# Interface edits in a nanobody against an Arcticibacter DUF2383 domain-containing protein

Target, a DUF2383 domain-containing protein from Arcticibacter: MILQMNNDETSKELSAIEKLLSYSLEEVSIFDKLAEDKTSGKFRSTFARYSFLREQHAMSIKFYLRSRGLCLKKVSEGLTKQNGHSWKELKAALERSDYDAIARITGQAADTTVTLYEDALKNALTTDASMYKMLSEHLQQIRKMNTYAS

Starting nanobody, numbered sequentially along the chain: QVQLQESGGGLEQAGDSLRLSCAASGLTLSRYAVGWFRQAPGKEREFVAYISRDGSRTYYTNSVKGRFTISRDNAKNTVYLQMNSLKPEDTAVYYCARITVSFDFDLDDPASYWGQGTQVTVSS

A model of the two together, with the target as the first chain:
């Protein structure tokens, strides 16, 4: 049994997953670039590890959707602006070694990720146990990494 | 321009095994996830197997689960597809490709981005 939701519940679940995946793709792209950037200094390895973790999460979501026969509409620009982050500001803070700004901006990015996961979990709780388990494992890993990165 | 080369294809009998290789030159393959794809005559190219950059995660299309194993040897800069218990429906040209997070498994025309591949033919 692939899906037992009505069309309305399926649409809400896909919308939450699309937002999560779109933001995750942006995270991977940005932190991959920062990990290769010398201005990131001592944060290069942290950015690389985070980017790799988020890549694994994004690929897991893509393969899950493929296994369910679901196709996501490409979403690129509106969600990025809606998330309110300034990746340019993070790069500037790295260049000047402003550790308070670095901690604030990376924290805001992590909070956005957690919020998107919590929204997706809410939609999966009663309708898709396999997705709930997968997303819960992702969120646990994200929180564990954030605890150690400080 | 193409930095990945598939090899190891051939003519096999049903039930046989075969190992395909995807070797890279001028490219550090361990920095990328890699996928195997296949295309039978008259059919669309389909995803077969995926391996993450560090090898810790693999995914397979249902028709090959339990029979095919994707692996990587970063020292040799190579990814492998071990194909056991071959069936006639496995007959196809097999392609490897590095996979980025933006990769779309439902590509419209992947043939324009792929090399020649390696032919696997399985007779009954």
């Amino acid at each position: 049994m692939i899906l037992q939701m009505n069309n309305d519940e399926t649409s809400k679940e896909l919308s939450a997953i699309e937002k999560l995946l779109s933001y995750s793709l942006e995270e991977v792209s940005i932190f991959d670039k920062l990990a290769e950037d010398k201005t990131s200094g001592k944060f290069r390895s942290t950015f690389a590890r985070y980017s790799f973790l988020r890549e694994q999460h994004a690929m897991s979501i893509k393969f899950y959707l493929r296994s369910r026969g679901l196709c996501l509409k490409k979403v690129s620009e509106g969600l990025t602006k809606q998330n309110g982050h300034s990746w340019k500001e993070l790069k500037a803070a790295l260049e000047r070694s402003d550790y308070d700004a670095i901690a604030r901006i990376t924290g805001q990015a992590a909070d956005t990720t957690v919020t998107l996961y919590e929204d997706a979990l809410k939609n999966a709780l009663t309708t898709d146990a396999s997705m709930y388990k997968m997303l819960s494992e992702h969120l646990q890993q994200i929180r564990k990494m954030n605890t150690y990165a400080s | 321009q193409v930095q990945l080369q598939e090899s190891g294809g051939g003519l096999e009998q049903a039930g046989d095994s075969l190992r395909l290789s995807c070797a890279a030159s001028g490219l550090t393959l361990s920095r990328y996830a890699v996928g195997w794809f296949r295309q039978a005559p008259g059919k669309e190219r389909e995803f077969v197997a995926y391996i993450s950059r560090d090898g810790s995660r693999t995914y397979y299309t249902n028709s090959v689960k339990g029979r095919f194993t994707i692996s990587r040897d970063n020292a040799k800069n190579t990814v492998y597809l071990q194909m056991n218990s071959l069936k006639p429906e496995d007959t196809a040209v097999y392609y490897c490709a590095r996979i980025t997070v933006s990769f779309d498994f439902d590509l419209d025309d992947p043939a324009s981005y792929w090399g020649q591949g390696t032919q696997v033919t399985v007779s009954s």

All structures and binding changes described here are computational predictions, not measurements.

## 1. Mutant R31N, V101A, F103Y

The predicted consequence of R31N, V101A and F103Y is greatly weakened binding relative to the starting design, the initial reference. There, CDR1 Arg31 forms a salt bridge with target Glu36, and CDR3 Val101 rests against target Leu25 and Val28. Losing charge and hydrophobic bulk may undermine these contacts, but the mutant cannot be placed reliably.

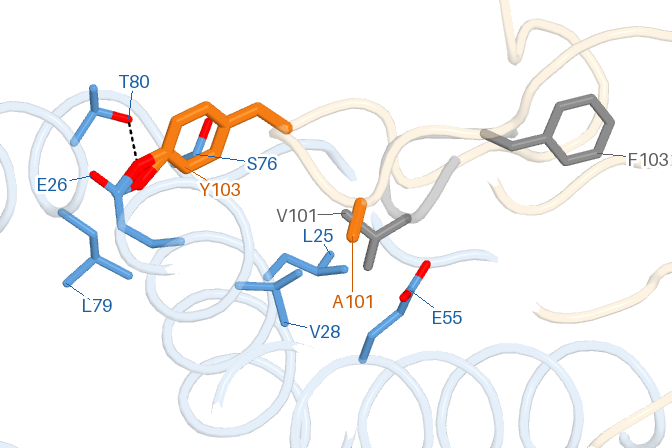
V101A and F103Y near target Leu25, Val28 and Glu55, with old side chains gray, new ones orange and target residues blue. In every panel, a dashed line is a polar contact in that particular model; the discussion ignores those that don't recur across predictions.

## 2. Mutant Y50L, R53K, F103Q

When Y50L, R53K and F103Q are applied, binding is expected to weaken. In the reference's CDR2, Tyr50 lies against target Met59 and Phe63, while Arg53 meets target Phe52 and pairs with Glu55. Leucine and lysine may fit these sites less well, although the mutant's uncertain placement leaves the cause open.

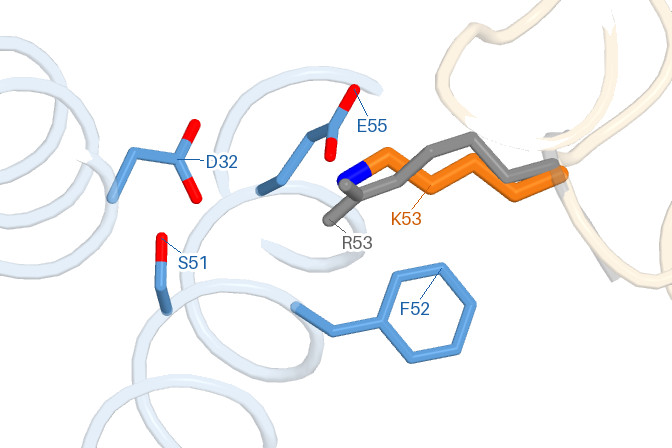
R53K laid onto the earlier pose, near target Asp32, Phe52 and Glu55.

## 3. Mutant R57L, F103W

R57L with F103W yields a binder predicted to grip the target far more firmly, and it becomes the reference. CDR2 Arg57 hydrogen-bonds to target Ser60, whereas Leu57 only grazes that helix. Trp103 loses the backbone hydrogen bond of Phe103 to target Lys62 and brushes Leu25, Val75 and Thr80.

Such light contacts hardly explain the gain. It may come from the shifted pose, in which binder Phe105 meets target Lys62, binder Leu107 meets target Phe63, and binder Asp108 pairs with target Arg66.

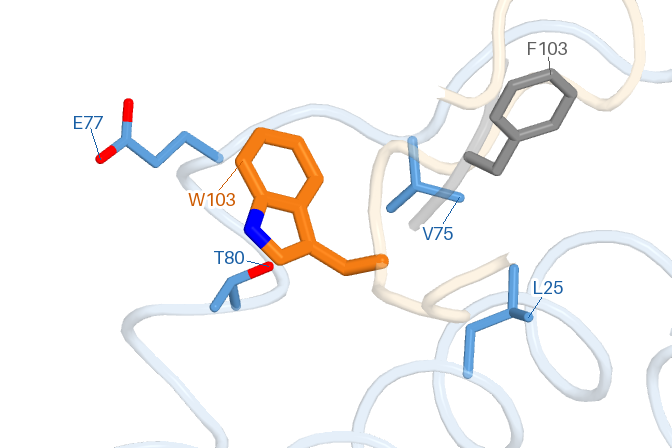
F103W near target Leu25, Val75 and Thr80, with the old binder laid onto the new pose.

## 4. Mutant Y59F

Following Y59F, the modelled complex is about equally stable, and the edit is not kept. CDR2 Tyr59 leans on target Phe63 and Arg66, while Phe59 lies against Met59, Ser60 and Phe63. Either ring reaches Phe63, suggesting that the hydroxyl is dispensable here.

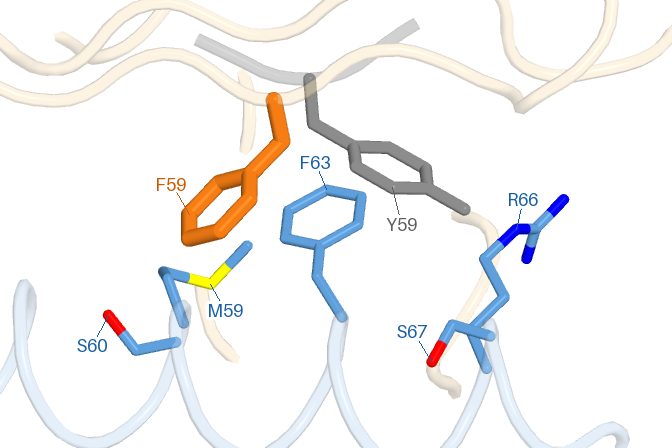
Y59F beside target Met59, Ser60, Phe63 and Arg66.

## 5. Mutant S56W, F105W, D106T

For S56W, F105W and D106T, the model gives severely impaired binding. CDR2 Ser56 hydrogen-bonds to target Gln56, which Trp56 merely skims. In CDR3, Trp105 keeps contact with target Lys62 but loses Met59, and neither residue at 106 engages steadily. The bulky indoles may fit poorly, though their effects cannot be separated.

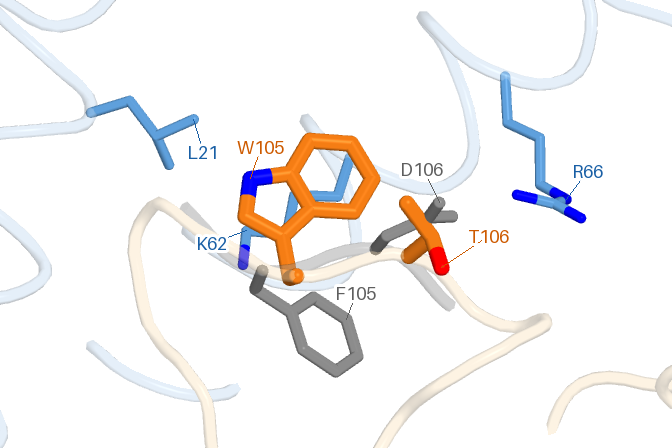
F105W and D106T near target Lys62 and Arg66, with the old binder laid onto the new pose.

## 6. Mutant Y59E, S102P

The computed consequence of Y59E and S102P is much weaker binding. No dependable pose emerges. Glutamate removes the ring that meets target Phe63 and Arg66, while proline may distort CDR3 where Ser102 brushes target Leu25 and Ser29.

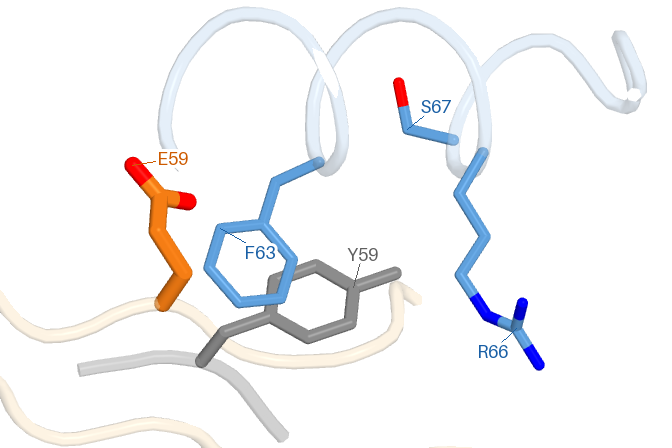
Y59E beside target Phe63, Arg66 and Ser67.

## 7. Mutant R31N, S102A

With R31N and S102A applied, contact with the target is predicted to weaken. Neutral Asn31 loses the salt bridge to target Glu36, a plausible cause. However, binder residue 102 also exchanges its faint contacts for one with target Lys62, and the pose shifts, separating binder Arg53 from target Asp32.

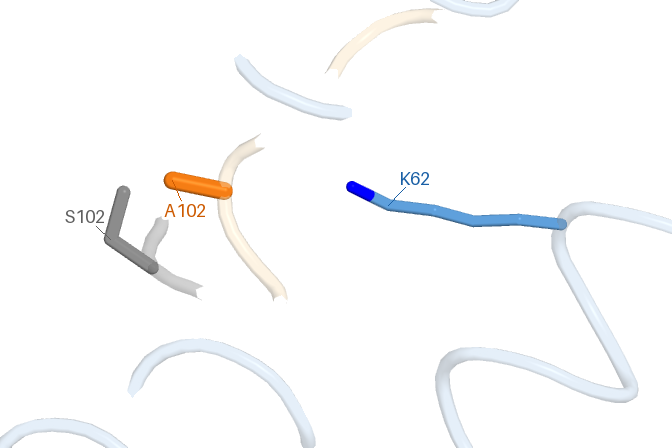
S102A near target Lys62, with the old binder laid onto the new pose.

## 8. Mutant A33S

A33S yields a binder expected to grip about as firmly as the reference, which stands. CDR1 Ala33 scarcely reaches target Glu55, whereas Ser33 hydrogen-bonds to it. Changes elsewhere, including loss of the salt bridge between binder Asp108 and target Arg66, may offset that bond.

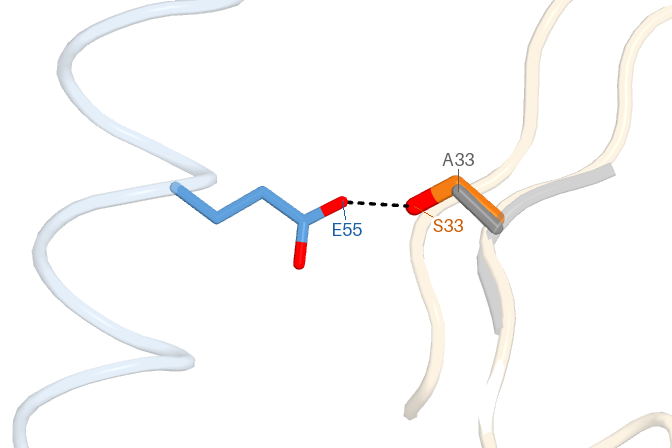
A33S beside target Glu55.

## 9. Mutant D104Y

Following D104Y, the predicted complex is far less stable. CDR3 Asp104 has no steady partner, while Tyr104 settles against target Met59 and Lys62. The binder shifts, and its Asp54, Val101 and Phe105 lose packing with target Phe52, Glu55 and Met59, respectively. The added ring appears to displace more useful contacts.

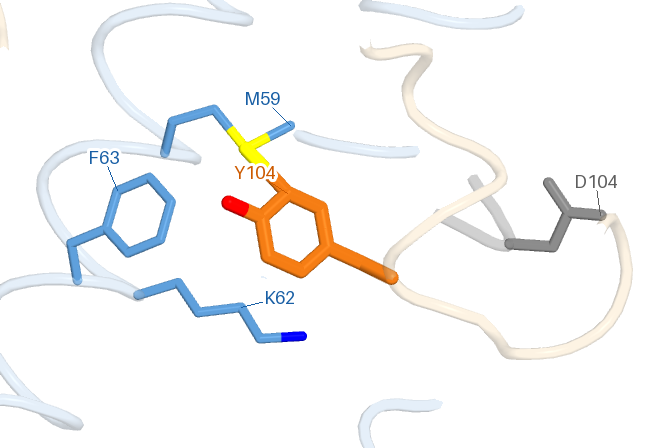
D104Y near target Met59, Lys62 and Phe63, with the old binder laid onto the new pose.

## 10. Mutant S102N

The model output for S102N is improved binding, making this mutant the reference. Where Ser102 only brushes the target, Asn102 makes a backbone hydrogen bond to target Lys74. In the shifted pose, target Lys62 gains backbone hydrogen bonds with binder Val101 and Trp103 and a salt bridge with binder Asp104. Asparagine may favor a loop shape that surrounds this lysine, outweighing contacts lost elsewhere.

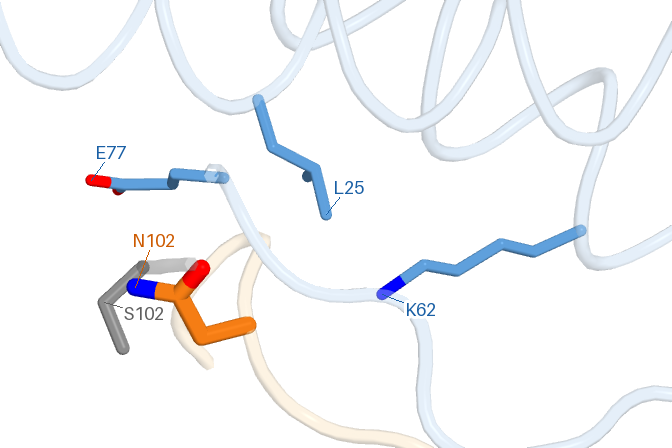
S102N near target Leu25, Lys62 and Glu77, with the old binder laid onto the new pose.

## 11. Mutant Y50R, Y59R, F105E

The expected consequence of Y50R, Y59R and F105E is sharply weakened binding. In the reference, each of the replaced rings lies against target Phe63. Charged side chains probably suit this hydrophobic patch poorly, although there is no reliable pose to confirm it.

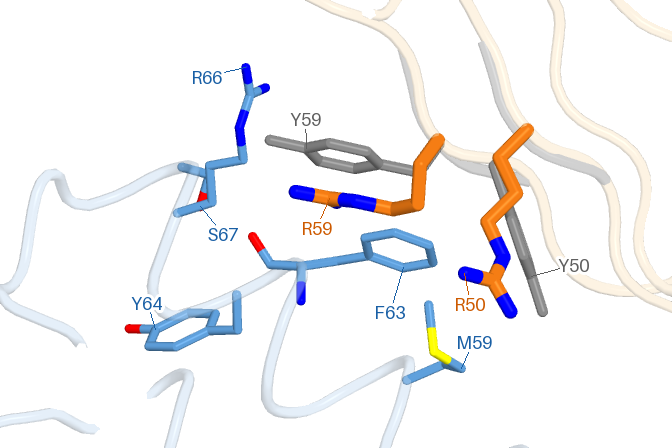
Y50R and Y59R laid onto the earlier pose, near target Met59, Phe63 and Arg66.

## 12. Mutant N102Y, D106S

When N102Y and D106S are applied, modelled binding weakens. Tyr102 trades the bond to target Lys74 for packing against Leu25 and a hydrogen bond to its backbone. Ser106 loses a marginal contact with target Arg66. Binder Asp104 also loses its salt bridge to target Lys62, which may contribute to the decline.

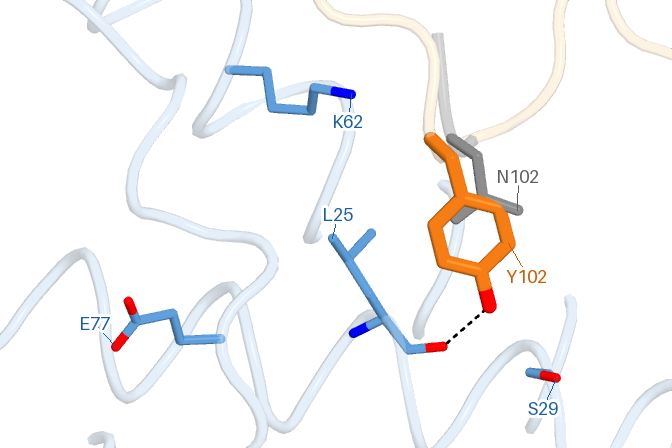
N102Y near target Leu25, Ser29 and Lys62.

## 13. Mutant R53A, Y59N, F105L

R53A, Y59N and F105L yield a binder predicted to grip far less firmly. Ala53 still touches target Phe52 but cannot pair with Glu55. Asn59 stays on target Phe63, while Leu105 leaves that ring and reaches Leu72. The lost charge and reduced aromatic surface may both matter.

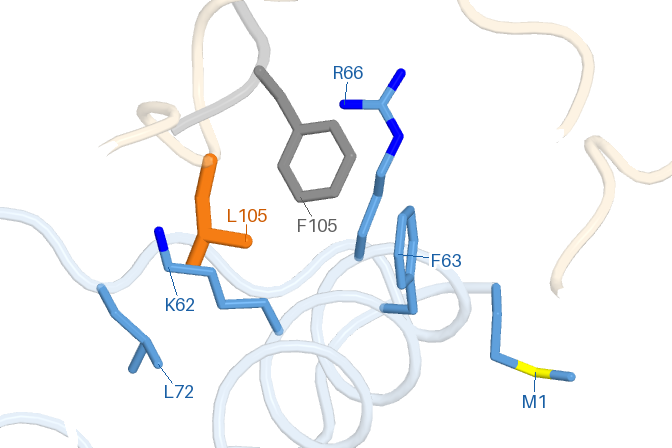
F105L among target Lys62, Phe63, Arg66 and Leu72.

## 14. Mutant A33Q, S52G, I99V

Following A33Q, S52G and I99V, the computed complex is more stable, and all three edits enter the reference. Unlike Ala33, Gln33 both hydrogen-bonds to and lies along target Glu55. Gly52 in CDR2 and Val99 in CDR3 make no steady contact, but binder Leu57 now meets target Gln56. Because Ser33 bonds to Glu55 without net benefit, glutamine's extra packing or the accompanying edits may account for the gain.

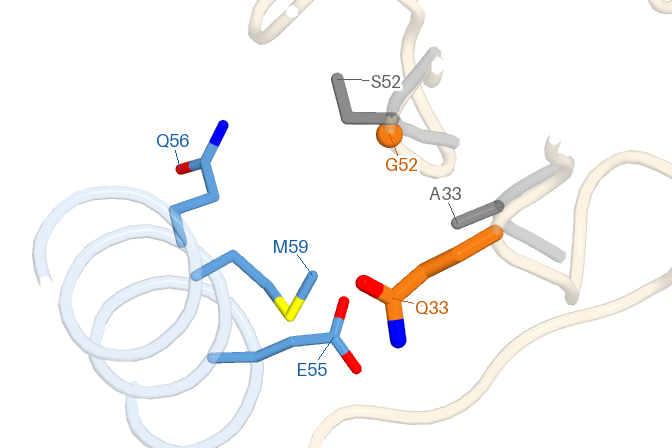
A33Q and S52G near target Glu55, Gln56 and Met59.

## 15. Mutant V101A

For V101A alone, the model indicates impaired binding. Val101 nestles among target Leu25, Val28, Glu55 and Met59. Ala101 keeps the backbone bond to target Lys62 but packs only against Val28, and the salt bridge of binder Asp104 disappears. Valine's branched side chain seems to fill a space that alanine cannot.

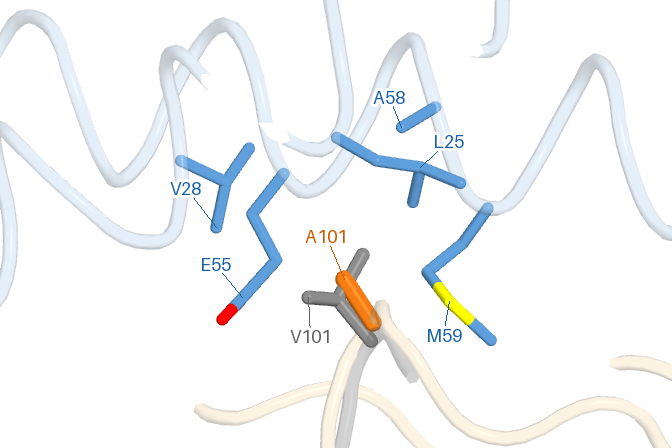
V101A among target Leu25, Val28, Glu55 and Met59.

## 16. Mutant G52S, V101A, D106M

The predicted consequence of G52S, V101A and D106M is greatly weakened binding. The pose shifts, Ser52 grazes target Gln56, and Ala101 retains only its backbone bond to target Lys62. Met106 replaces a salt bridge to target Arg66 with packing. The drop exceeds that for V101A alone, suggesting an added cost from one or both other edits.

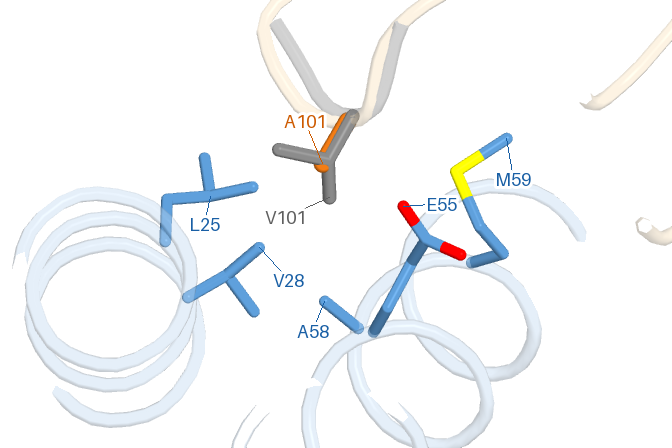
V101A near target Leu25, Val28, Ala58 and Met59.

## The resulting design and the target's preferences

Mutant 14 is the best design overall, with predicted binding far better than at the start. It carries A33Q, S52G, R57L, I99V, S102N and F103W.

Final sequence: QVQLQESGGGLEQAGDSLRLSCAASGLTLSRYQVGWFRQAPGKEREFVAYIGRDGSLTYYTNSVKGRFTISRDNAKNTVYLQMNSLKPEDTAVYYCARVTVNWDFDLDDPASYWGQGTQVTVSS

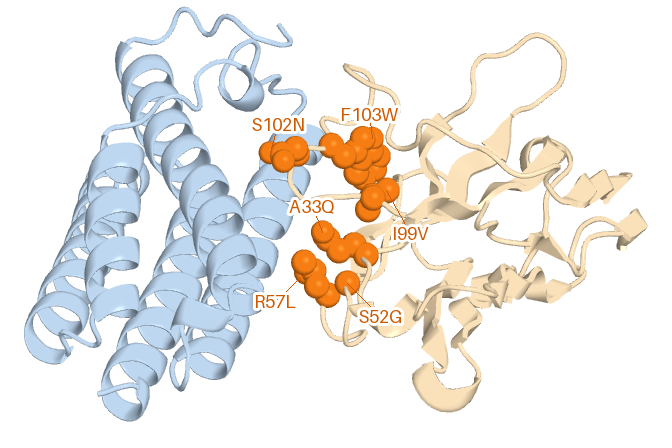
The final complex, with the target pale blue, the binder pale orange and side chains that differ from the start as orange spheres.

The predictions favor a hydrophobic center bordered by complementary charges. Aromatic side chains at binder positions 50, 59 and 105 cover target Phe63, and phenylalanine serves about as well as tyrosine at 59. Binder Val101 fills the neighboring site at target Leu25, Val28 and Met59. Asparagine is favored at 102, apparently helping CDR3 present its backbone and Asp104 to target Lys62.

Around this center, binder Arg31 and Arg53 pair with target Glu36 and Glu55, and binder Asp106 with target Arg66. The binder's polar Gln33 and Ser56 hydrogen-bond to target Glu55 and Gln56. Binder Leu57 and Trp103 are supported only as a pair, and Gln33, Gly52 and Val99 only as a group.

The predictions argue most directly against shrinking binder Val101 or placing tyrosine at 104. With less certainty, because the edits come in combination, they also disfavor charged replacements for the central rings, removal of the surrounding charges, tryptophan at 56 or 105, and proline at 102.